# An antibody Fv against a winged helix-turn-helix regulator

One arginine stands out on the target, a winged helix-turn-helix transcriptional regulator from Alicyclobacillus. In the starting complex it lies among acidic and aromatic side chains of the antibody's VH domain.

Target: MMAAKQTALSERQLDVLNCIKEHVQANGYPPTTREIGEILNMKSTSTVHQHLGRLRDKGYVDWIDGAPRTLRIVK

Starting design: VH: EVKLEESGGGLVQPGGSMKLSCAASGFDFEDYVMDWVRQSPEKGLEWVAEILTEEGGYATNYAESVKGRFTISRDDSRSVVYLQMNNLKPEDTGIYYCTGIYFYYWGQGTTLTVSS VL: DIVLTQSPASLAVSLGQRATISCRASESVTYGKLILLNWFQQKAGQPPKFLIYAASKLRSGVPARFSGSGSGTDFSLIIHPVEEDDTAVYFCQQILRLPLTFGGGTKLEIK

Predicted starting complex, target first:
């Protein structure tokens, strides 16, 4: 069986991941969804949530639904 | 500089009421869940209540021991979180801390004493 | 409720030696790759100070002589080498499930 190629991040997904990494490095905690949207000029939190969902599916971040302070970089 | 400053503690008789305030500065207060945590010699550190952001519908959650008696609220325009405490009991005695930004920052605490 | 049991309740450690503080959870505080356990330091007359998140990740500015480990239900905070400034009570905290809970604390003294 051929090893599946790991799905590459889109440019916007990489932007979101880097935004989180940079915020944690500077402040010691992750940014809020509103802060991500402001930094990356995204007009709705729905768009930010979609990118976070894709990053979660690819194993870069994780959180527990309904627990707002559990977002973490895991990869 | 992130700063949290609690006020409103004091001595109160059982059955009484007290309202605590926590003034926040140095961060975007409206973007963070805020919590009250209390501390006593008998029970140690005890989470009391949380209030979510506007994005989270300002939802509130409470420790079972305070449900129906305590109400957490926030005023984002003034960067203040409150704790209204009714029907106070001696076991509510302790130091009450305001905490935020994922428990990274805590105030100095305000002391509540519930005693006859 | 997830009960966090710390041991020992207190310990005295010689300057420069290793202190090991245990925290055991009544249920797993690991969810997938998330480890939802924090450590705090509290010095006399002060509020708790955040040290470690995700069981092992140091908050910026925390000295490298602090370290944490564990997963599931069993966690340790290690201080090596201990210094005089480390005299404090140390607490673990879980943030997986409401109500959020803290361990009972471990008092560290430097002999």
């Amino acid at each position: 069986m051929m090893a599946a190629k790991q799905t590459a991040l889109s440019e916007r997904q990489l932007d979101v991941l880097n935004c989180i990494k940079e915020h944690v490095q500077a402040n010691g905690y992750p940014p809020t969804t509103r802060e991500i949207g402001e930094i990356l000029n995204m007009k709705s939190t729905s768009t930010v949530h979609q990118h976070l969902g894709r990053l979660r599916d690819k194993g870069y971040v994780d959180w527990i639904d309904g627990a707002p302070r559990t977002l973490r970089i895991v990869k | 500089e992130v700063k949290l400053e609690e006020s409103g503690g004091g001595l109160v008789q059982p059955g009484g009421s007290m309202k605590l305030s926590c003034a926040a500065s140095g961060f975007d207060f409206e973007d963070y869940v805020m919590d009250w945590v209390r501390q006593s010699p008998e029970k140690g550190l005890e989470w009391v209540a949380e209030i979510l952001t506007e994005e989270g519908g300002y939802a509130t959650n409470y420790a079972e021991s305070v449900k129906g008696r305590f109400t957490i609220s926030r005023d984002d325009s003034r960067s203040v979180v409150y704790l209204q405490m009714n029907n106070l009991k001696p076991e509510d005695t302790g130091i009450y801390y305001c905490t935020g930004i994922y428990f990274y920052y805590w105030g100095q605490g305000t002391t509540l004493t519930v005693s006859s | 409720d997830i009960v966090l049991t710390q041991s020992p309740a207190s310990l005295a450690v010689s300057l420069g030696q290793r202190a090991t503080i245990s925290c055991r959870a009544s249920e797993s505080v690991t969810y997938g790759k998330l480890i939802l356990l924090n450590w705090f330091q509290q010095k006399a007359g002060q509020p708790p100070k955040f040290l470690i998140y995700a069981a092992s990740k140091l908050r910026s500015g925390v000295p490298a002589r602090f370290s944490g480990s564990g997963s599931g239900t069993d966690f340790s905070l290690i201080i090596h080498p201990v210094e005089e400034d480390d005299t404090a009570v140390y607490f673990c905290q879980q943030i997986l499930r409401l109500p959020l809970t803290f361990g009972g604390g471990t008092k560290l003294e430097i002999k």

Every structure and binding outcome here is a computed prediction, and none has been measured. Numbering runs sequentially along each chain. Antibody residues carry VH or VL, while unprefixed residues, such as that arginine, Arg69, belong to the target. Each step starts from the best design so far and is compared with it, and swaps carry forward only where stated.

1. What happens with VL p.Gly32Arg + VL p.Tyr53Leu? The design scores far above the start, and both swaps are kept. In CDR-L1, where glycine makes no lasting contact, VL Arg32 forms a salt bridge with Asp62, despite the positive Arg56 nearby. In the framework, VL Leu53 rests on Arg72 as the tyrosine did. The new charge pair is a plausible cause, though neither swap is tested alone.

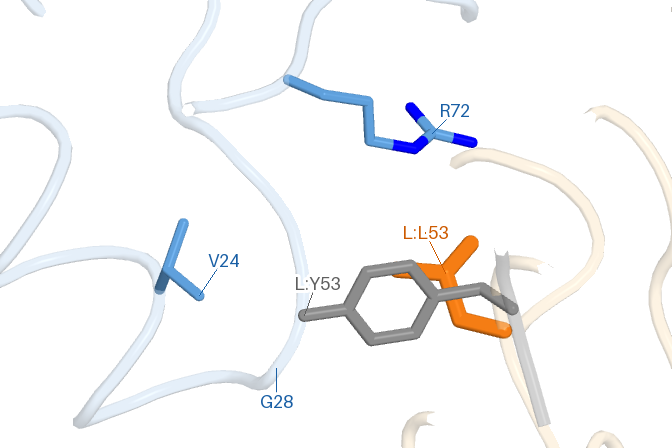
VL p.Tyr53Leu near Val24, Gly28 and Arg72, with the old side chain gray, the new one orange and target residues blue. These views use one predicted model apiece and draw its polar contacts as dashes; the text counts only contacts that most of the models share.

2. How does CDR-L1 take VL p.Leu34Phe + VL p.Leu36Ile? The pair is predicted to diminish binding greatly. VL Leu34 lies against Asp62, Trp63, Ile64 and Arg72, and VL Leu36 against Ile64 and Thr70, but the variant cannot be placed reliably on the target. Both replacements remain hydrophobic, which suggests that shape matters on this surface.

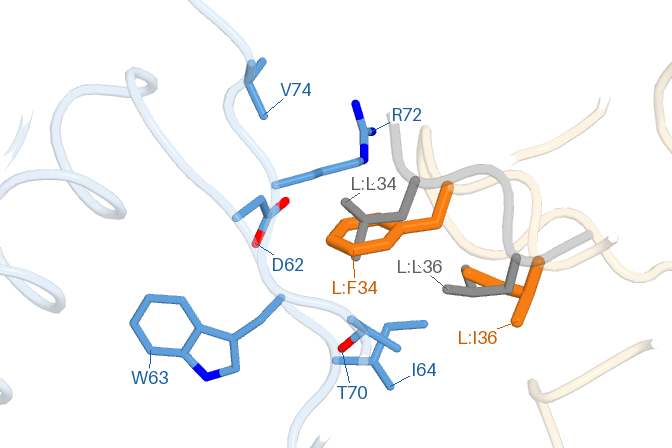
VL p.Leu34Phe + VL p.Leu36Ile beside Asp62, Trp63, Ile64, Thr70 and Arg72.

3. What would you expect of VH p.Asp35Asn + VH p.Tyr102Gly? It scores far below the best design so far. VH Asp35 in CDR-H1 forms a salt bridge with Arg69, while VH Tyr102 in CDR-H3 sits against Tyr29, Pro30 and Arg69. The variant yields no trustworthy complex, perhaps because Arg69 loses a countercharge and an aromatic neighbour together.

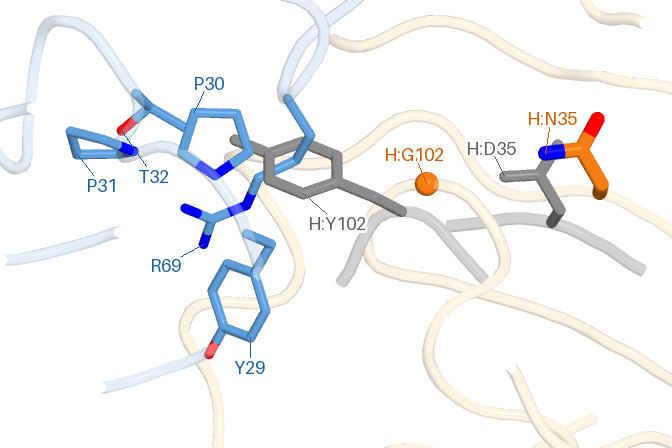
VH p.Asp35Asn + VH p.Tyr102Gly with Tyr29, Pro30 and Arg69.

4. And VH p.Ile101Met + VH p.Tyr104Gly, both in CDR-H3? These are predicted to diminish binding. Methionine preserves the isoleucine's contact with Tyr29. Glycine gives up the tyrosine's packing against Gly28 and Tyr29 and its hydrogen bond to the Gly28 backbone, and elsewhere VL Leu36 leaves Ile64. The missing ring seems the likelier cause.

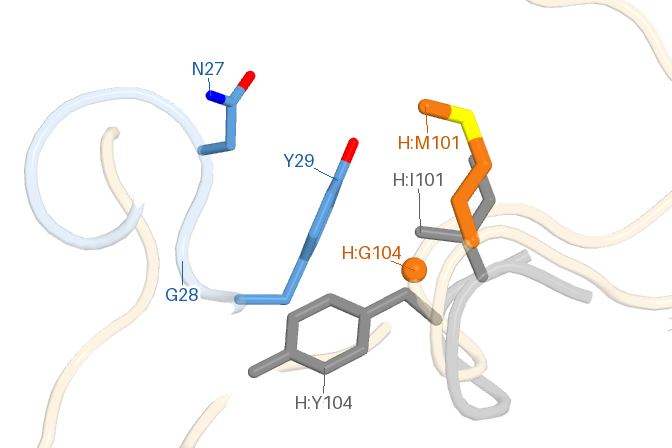
VH p.Ile101Met + VH p.Tyr104Gly near Asn27, Gly28 and Tyr29.

5. Where does VH p.Asp31Ser + VL p.Leu96Ile land? It scores above the best design so far and replaces it. VH Asp31 in CDR-H1 pairs with Arg34 but lies close to the negative Glu35. Serine gives up that bridge and still touches Thr32, while VH Tyr32 settles against Glu35 and VH Tyr102 gains a hydrogen bond to the Pro30 backbone. Relief of repulsion may explain the gain, although the CDR-L3 swap, grazing Ile64 before and after, could contribute.

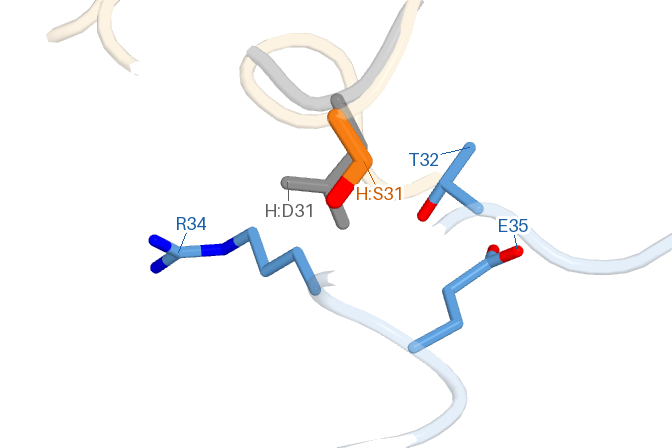
VH p.Asp31Ser beside Thr32, Arg34 and Glu35.

6. What does VL p.Arg32Asn + VL p.Leu34Phe do? It is predicted to diminish binding sharply. Neutral asparagine only brushes Asp62, so the salt bridge is gone. Phenylalanine keeps the leucine's contact with Arg72 but loses Asp62 and Trp63. VL Lys33 also leaves Val74 and VL Leu36 leaves Ile64, suggesting that the whole loop fits less well.

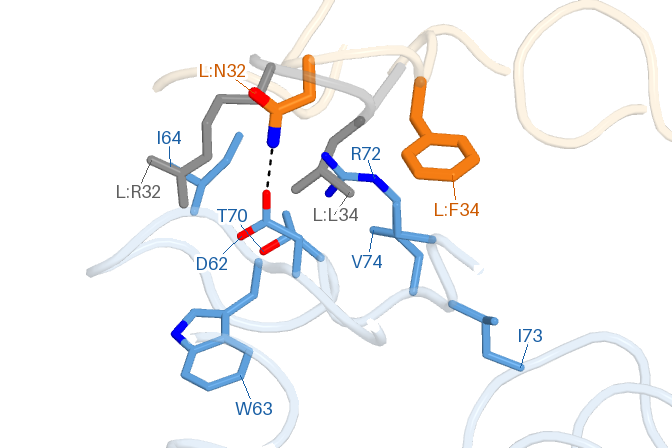
VL p.Arg32Asn + VL p.Leu34Phe with Asp62, Trp63, Ile64, Arg72 and Val74.

7. How about VH p.Tyr104Arg + VL p.Leu100Ser? This scores far below the best design so far. Arginine retains the hydrogen bond to the Gly28 backbone and the contact with Tyr29, but no longer packs against Gly28. In CDR-L3, serine loses the leucine's faint touch on Arg69. Such modest changes do not explain so large a drop.

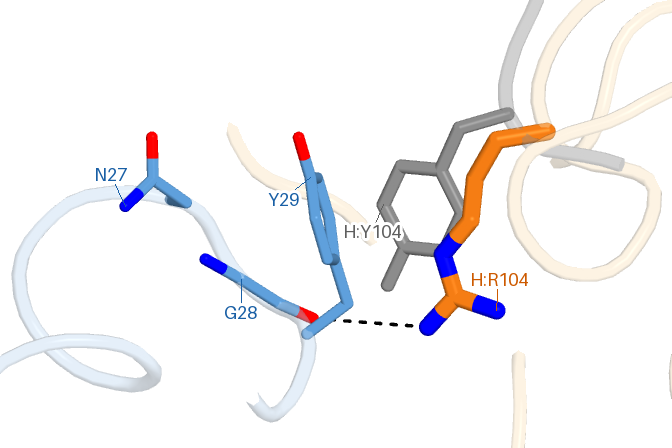
VH p.Tyr104Arg near Asn27, Gly28 and Tyr29.

8. What follows from VH p.Tyr102Arg + VL p.Leu34Phe? Predicted binding is again greatly diminished. The tyrosine covers Tyr29, Pro30 and Arg69, and the leucine covers Asp62, Trp63 and Arg72. With both replaced, no dependable arrangement emerges. A positive charge beside Arg69 may be unwelcome, and VL Phe34 has now featured in three large losses, though never alone.

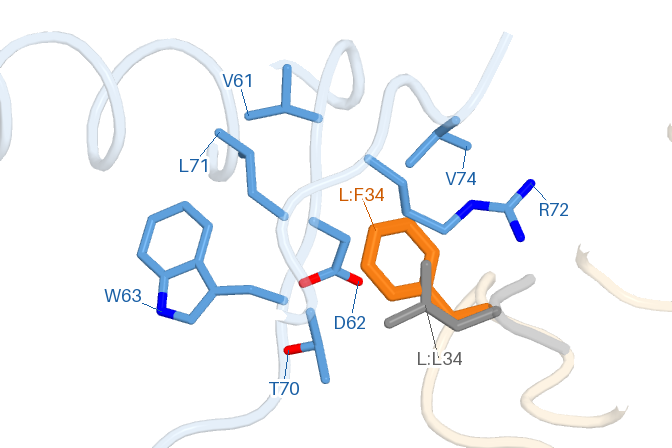
VL p.Leu34Phe among Asp62, Trp63, Thr70 and Arg72.

9. Which way does VL p.Tyr31Asn + VL p.Leu36Phe go? It scores far below the best design so far. Both CDR-L1 positions still touch Ile64, and VL Phe36 keeps Thr70 and adds Arg72, while VL Lys33 loses Val74. The larger ring might displace the loop, but the contacts leave the cause uncertain.

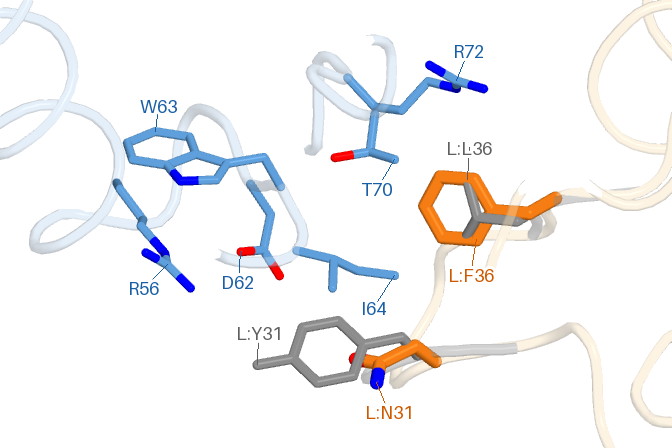
VL p.Tyr31Asn + VL p.Leu36Phe beside Ile64, Thr70 and Arg72.

10. What if the pair is VH p.Leu52Ile + VL p.Tyr31Asn? It is predicted to diminish binding. VL Asn31 stays on Ile64, while the CDR-H2 isoleucine loses the leucine's glancing contact with Pro68. Arg69 gains packing and a backbone hydrogen bond with VL Ile95 but loses its salt bridges to VH Asp35 and VH Glu50, which is probably a poor exchange.

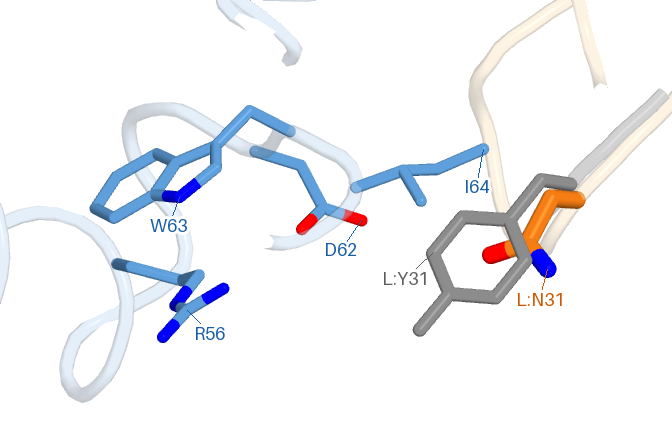
VL p.Tyr31Asn near Arg56, Asp62, Trp63 and Ile64.

11. How does VH p.Val33Gly + VL p.Leu100Tyr fare? The result scores far below the best design so far. Glycine removes the CDR-H1 valine's contact with Pro68, while tyrosine presses against Arg69, which the leucine only skims. A looser loop or crowding around Arg69 could be responsible. Either way, added contact does not guarantee a better design.

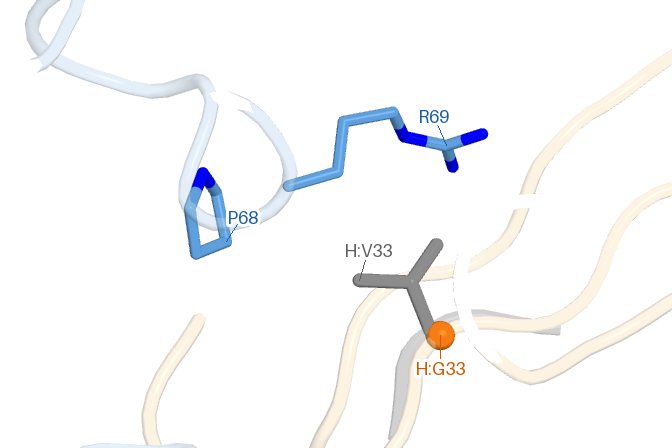
VH p.Val33Gly with Pro68 and Arg69.

12. What is your guess for VH p.Tyr32Asn + VH p.Tyr104Leu? Together they are predicted to diminish binding greatly. VH Tyr32 in CDR-H1 lies against Thr32 and Glu35 and hydrogen-bonds to the latter, whereas asparagine holds neither. VH Leu104 keeps Tyr29, but its side chain cannot hydrogen-bond to Gly28. Both sites may prefer a long side chain with a ring and a polar tip.

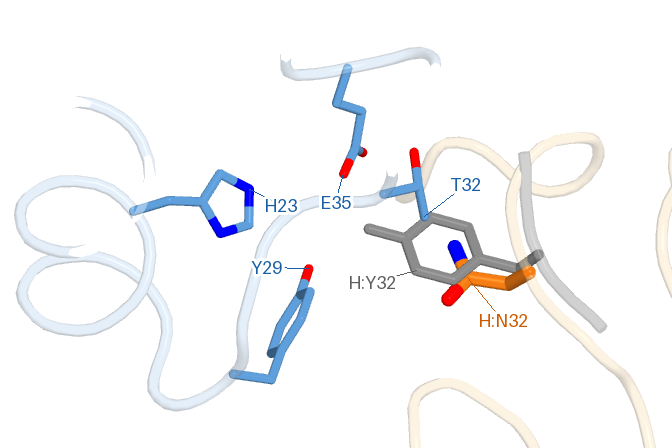
VH p.Tyr32Asn near His23, Tyr29, Thr32 and Glu35.

13. What comes of VH p.Thr53Ser + VH p.Gly56Tyr in CDR-H2? The swaps are predicted to boost binding, and both are kept. Neither original residue holds the target steadily, nor does the serine, but VH Tyr56 lies against Pro68. VH Asp28 gains packing with Arg34 and Glu35, while some contacts lapse, including VH Val33 with Pro68. Aromatic rings pack well against proline, so the tyrosine is the likelier contributor.

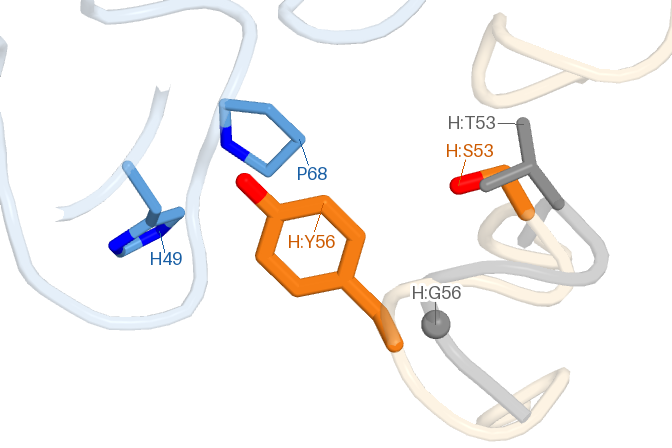
VH p.Thr53Ser + VH p.Gly56Tyr beside His49 and Pro68.

14. Where would you place VH p.Tyr102Leu + VL p.Leu53Asp? It scores below the best design so far. VH Leu102 keeps Pro30 and Arg69 but loses Tyr29, and VL Asp53 trades packing against Arg72 for a salt bridge with it. Meanwhile VH Asp35 loses its bridge to Arg69. The new charge pair apparently fails to offset these losses.

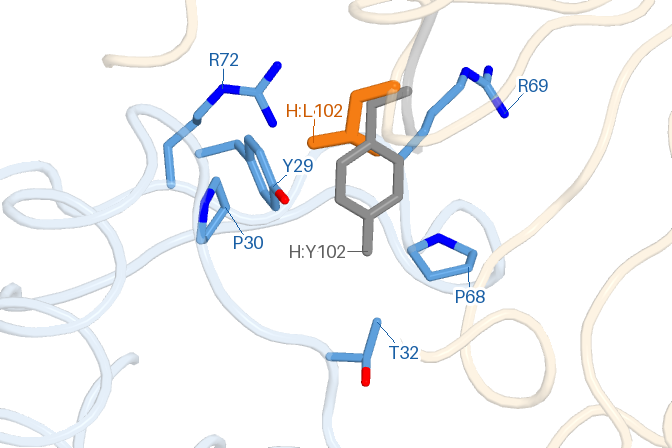
VH p.Tyr102Leu with Tyr29, Pro30 and Arg69.

15. What about VH p.Leu52Pro + VH p.Ile101Tyr? This pair is predicted to diminish binding steeply. Tyrosine keeps the isoleucine's packing against Tyr29 and adds a hydrogen bond to it, while proline loses light contacts with Gly66 and Pro68. VH Ser31 also loses its hydrogen bond to Thr32, and VH Glu55 its packing against Thr33. Proline may distort CDR-H2, or the bulkier tyrosine may shift the fit.

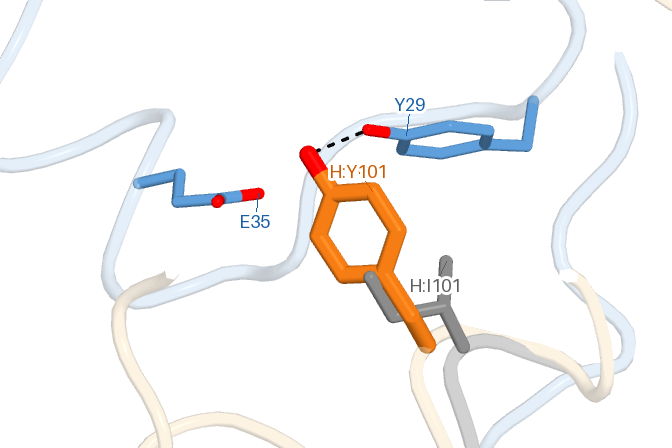
VH p.Ile101Tyr near Tyr29 and Glu35.

The overall best design comes from step 13. It scores far above the start, has a confidently predicted interface, and carries VH p.Asp31Ser + VH p.Thr53Ser + VH p.Gly56Tyr + VL p.Gly32Arg + VL p.Tyr53Leu + VL p.Leu96Ile.

Final design: VH: EVKLEESGGGLVQPGGSMKLSCAASGFDFESYVMDWVRQSPEKGLEWVAEILSEEYGYATNYAESVKGRFTISRDDSRSVVYLQMNNLKPEDTGIYYCTGIYFYYWGQGTTLTVSS VL: DIVLTQSPASLAVSLGQRATISCRASESVTYRKLILLNWFQQKAGQPPKFLILAASKLRSGVPARFSGSGSGTDFSLIIHPVEEDDTAVYFCQQIIRLPLTFGGGTKLEIK

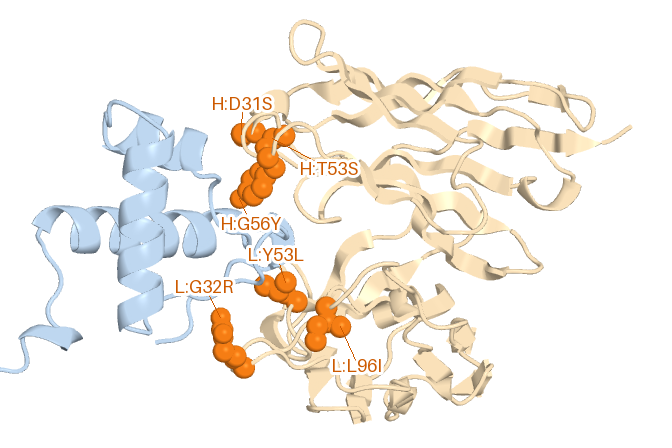
The final complex, with the target pale blue, the binder pale orange and side chains that differ from the start as orange spheres.

So what does this target want from a binder? Because the swaps come in pairs, preferences at single positions remain inferences. Around Arg69, the predictions favor the acids VH Asp35 and VH Glu50, with packing from VH Val33, VH Tyr102 and VH Phe103. Along Gly28 to Pro30, they favor VH Ile101 together with VH Tyr102 and VH Tyr104. Pro68 suits a ring at VH position 56, while the Thr32 and Glu35 patch suits VH Tyr32 and a small neutral residue at VH position 31. On the VL side, they favor a positive VL Arg32 facing Asp62, VL Tyr31 on Ile64, and leucines at VL positions 34, 36 and 53.

The predictions disfavor removing the favored tyrosines, putting phenylalanine in place of the CDR-L1 leucines, and disturbing the salt bridges to Arg69, even when a new contact appears in return.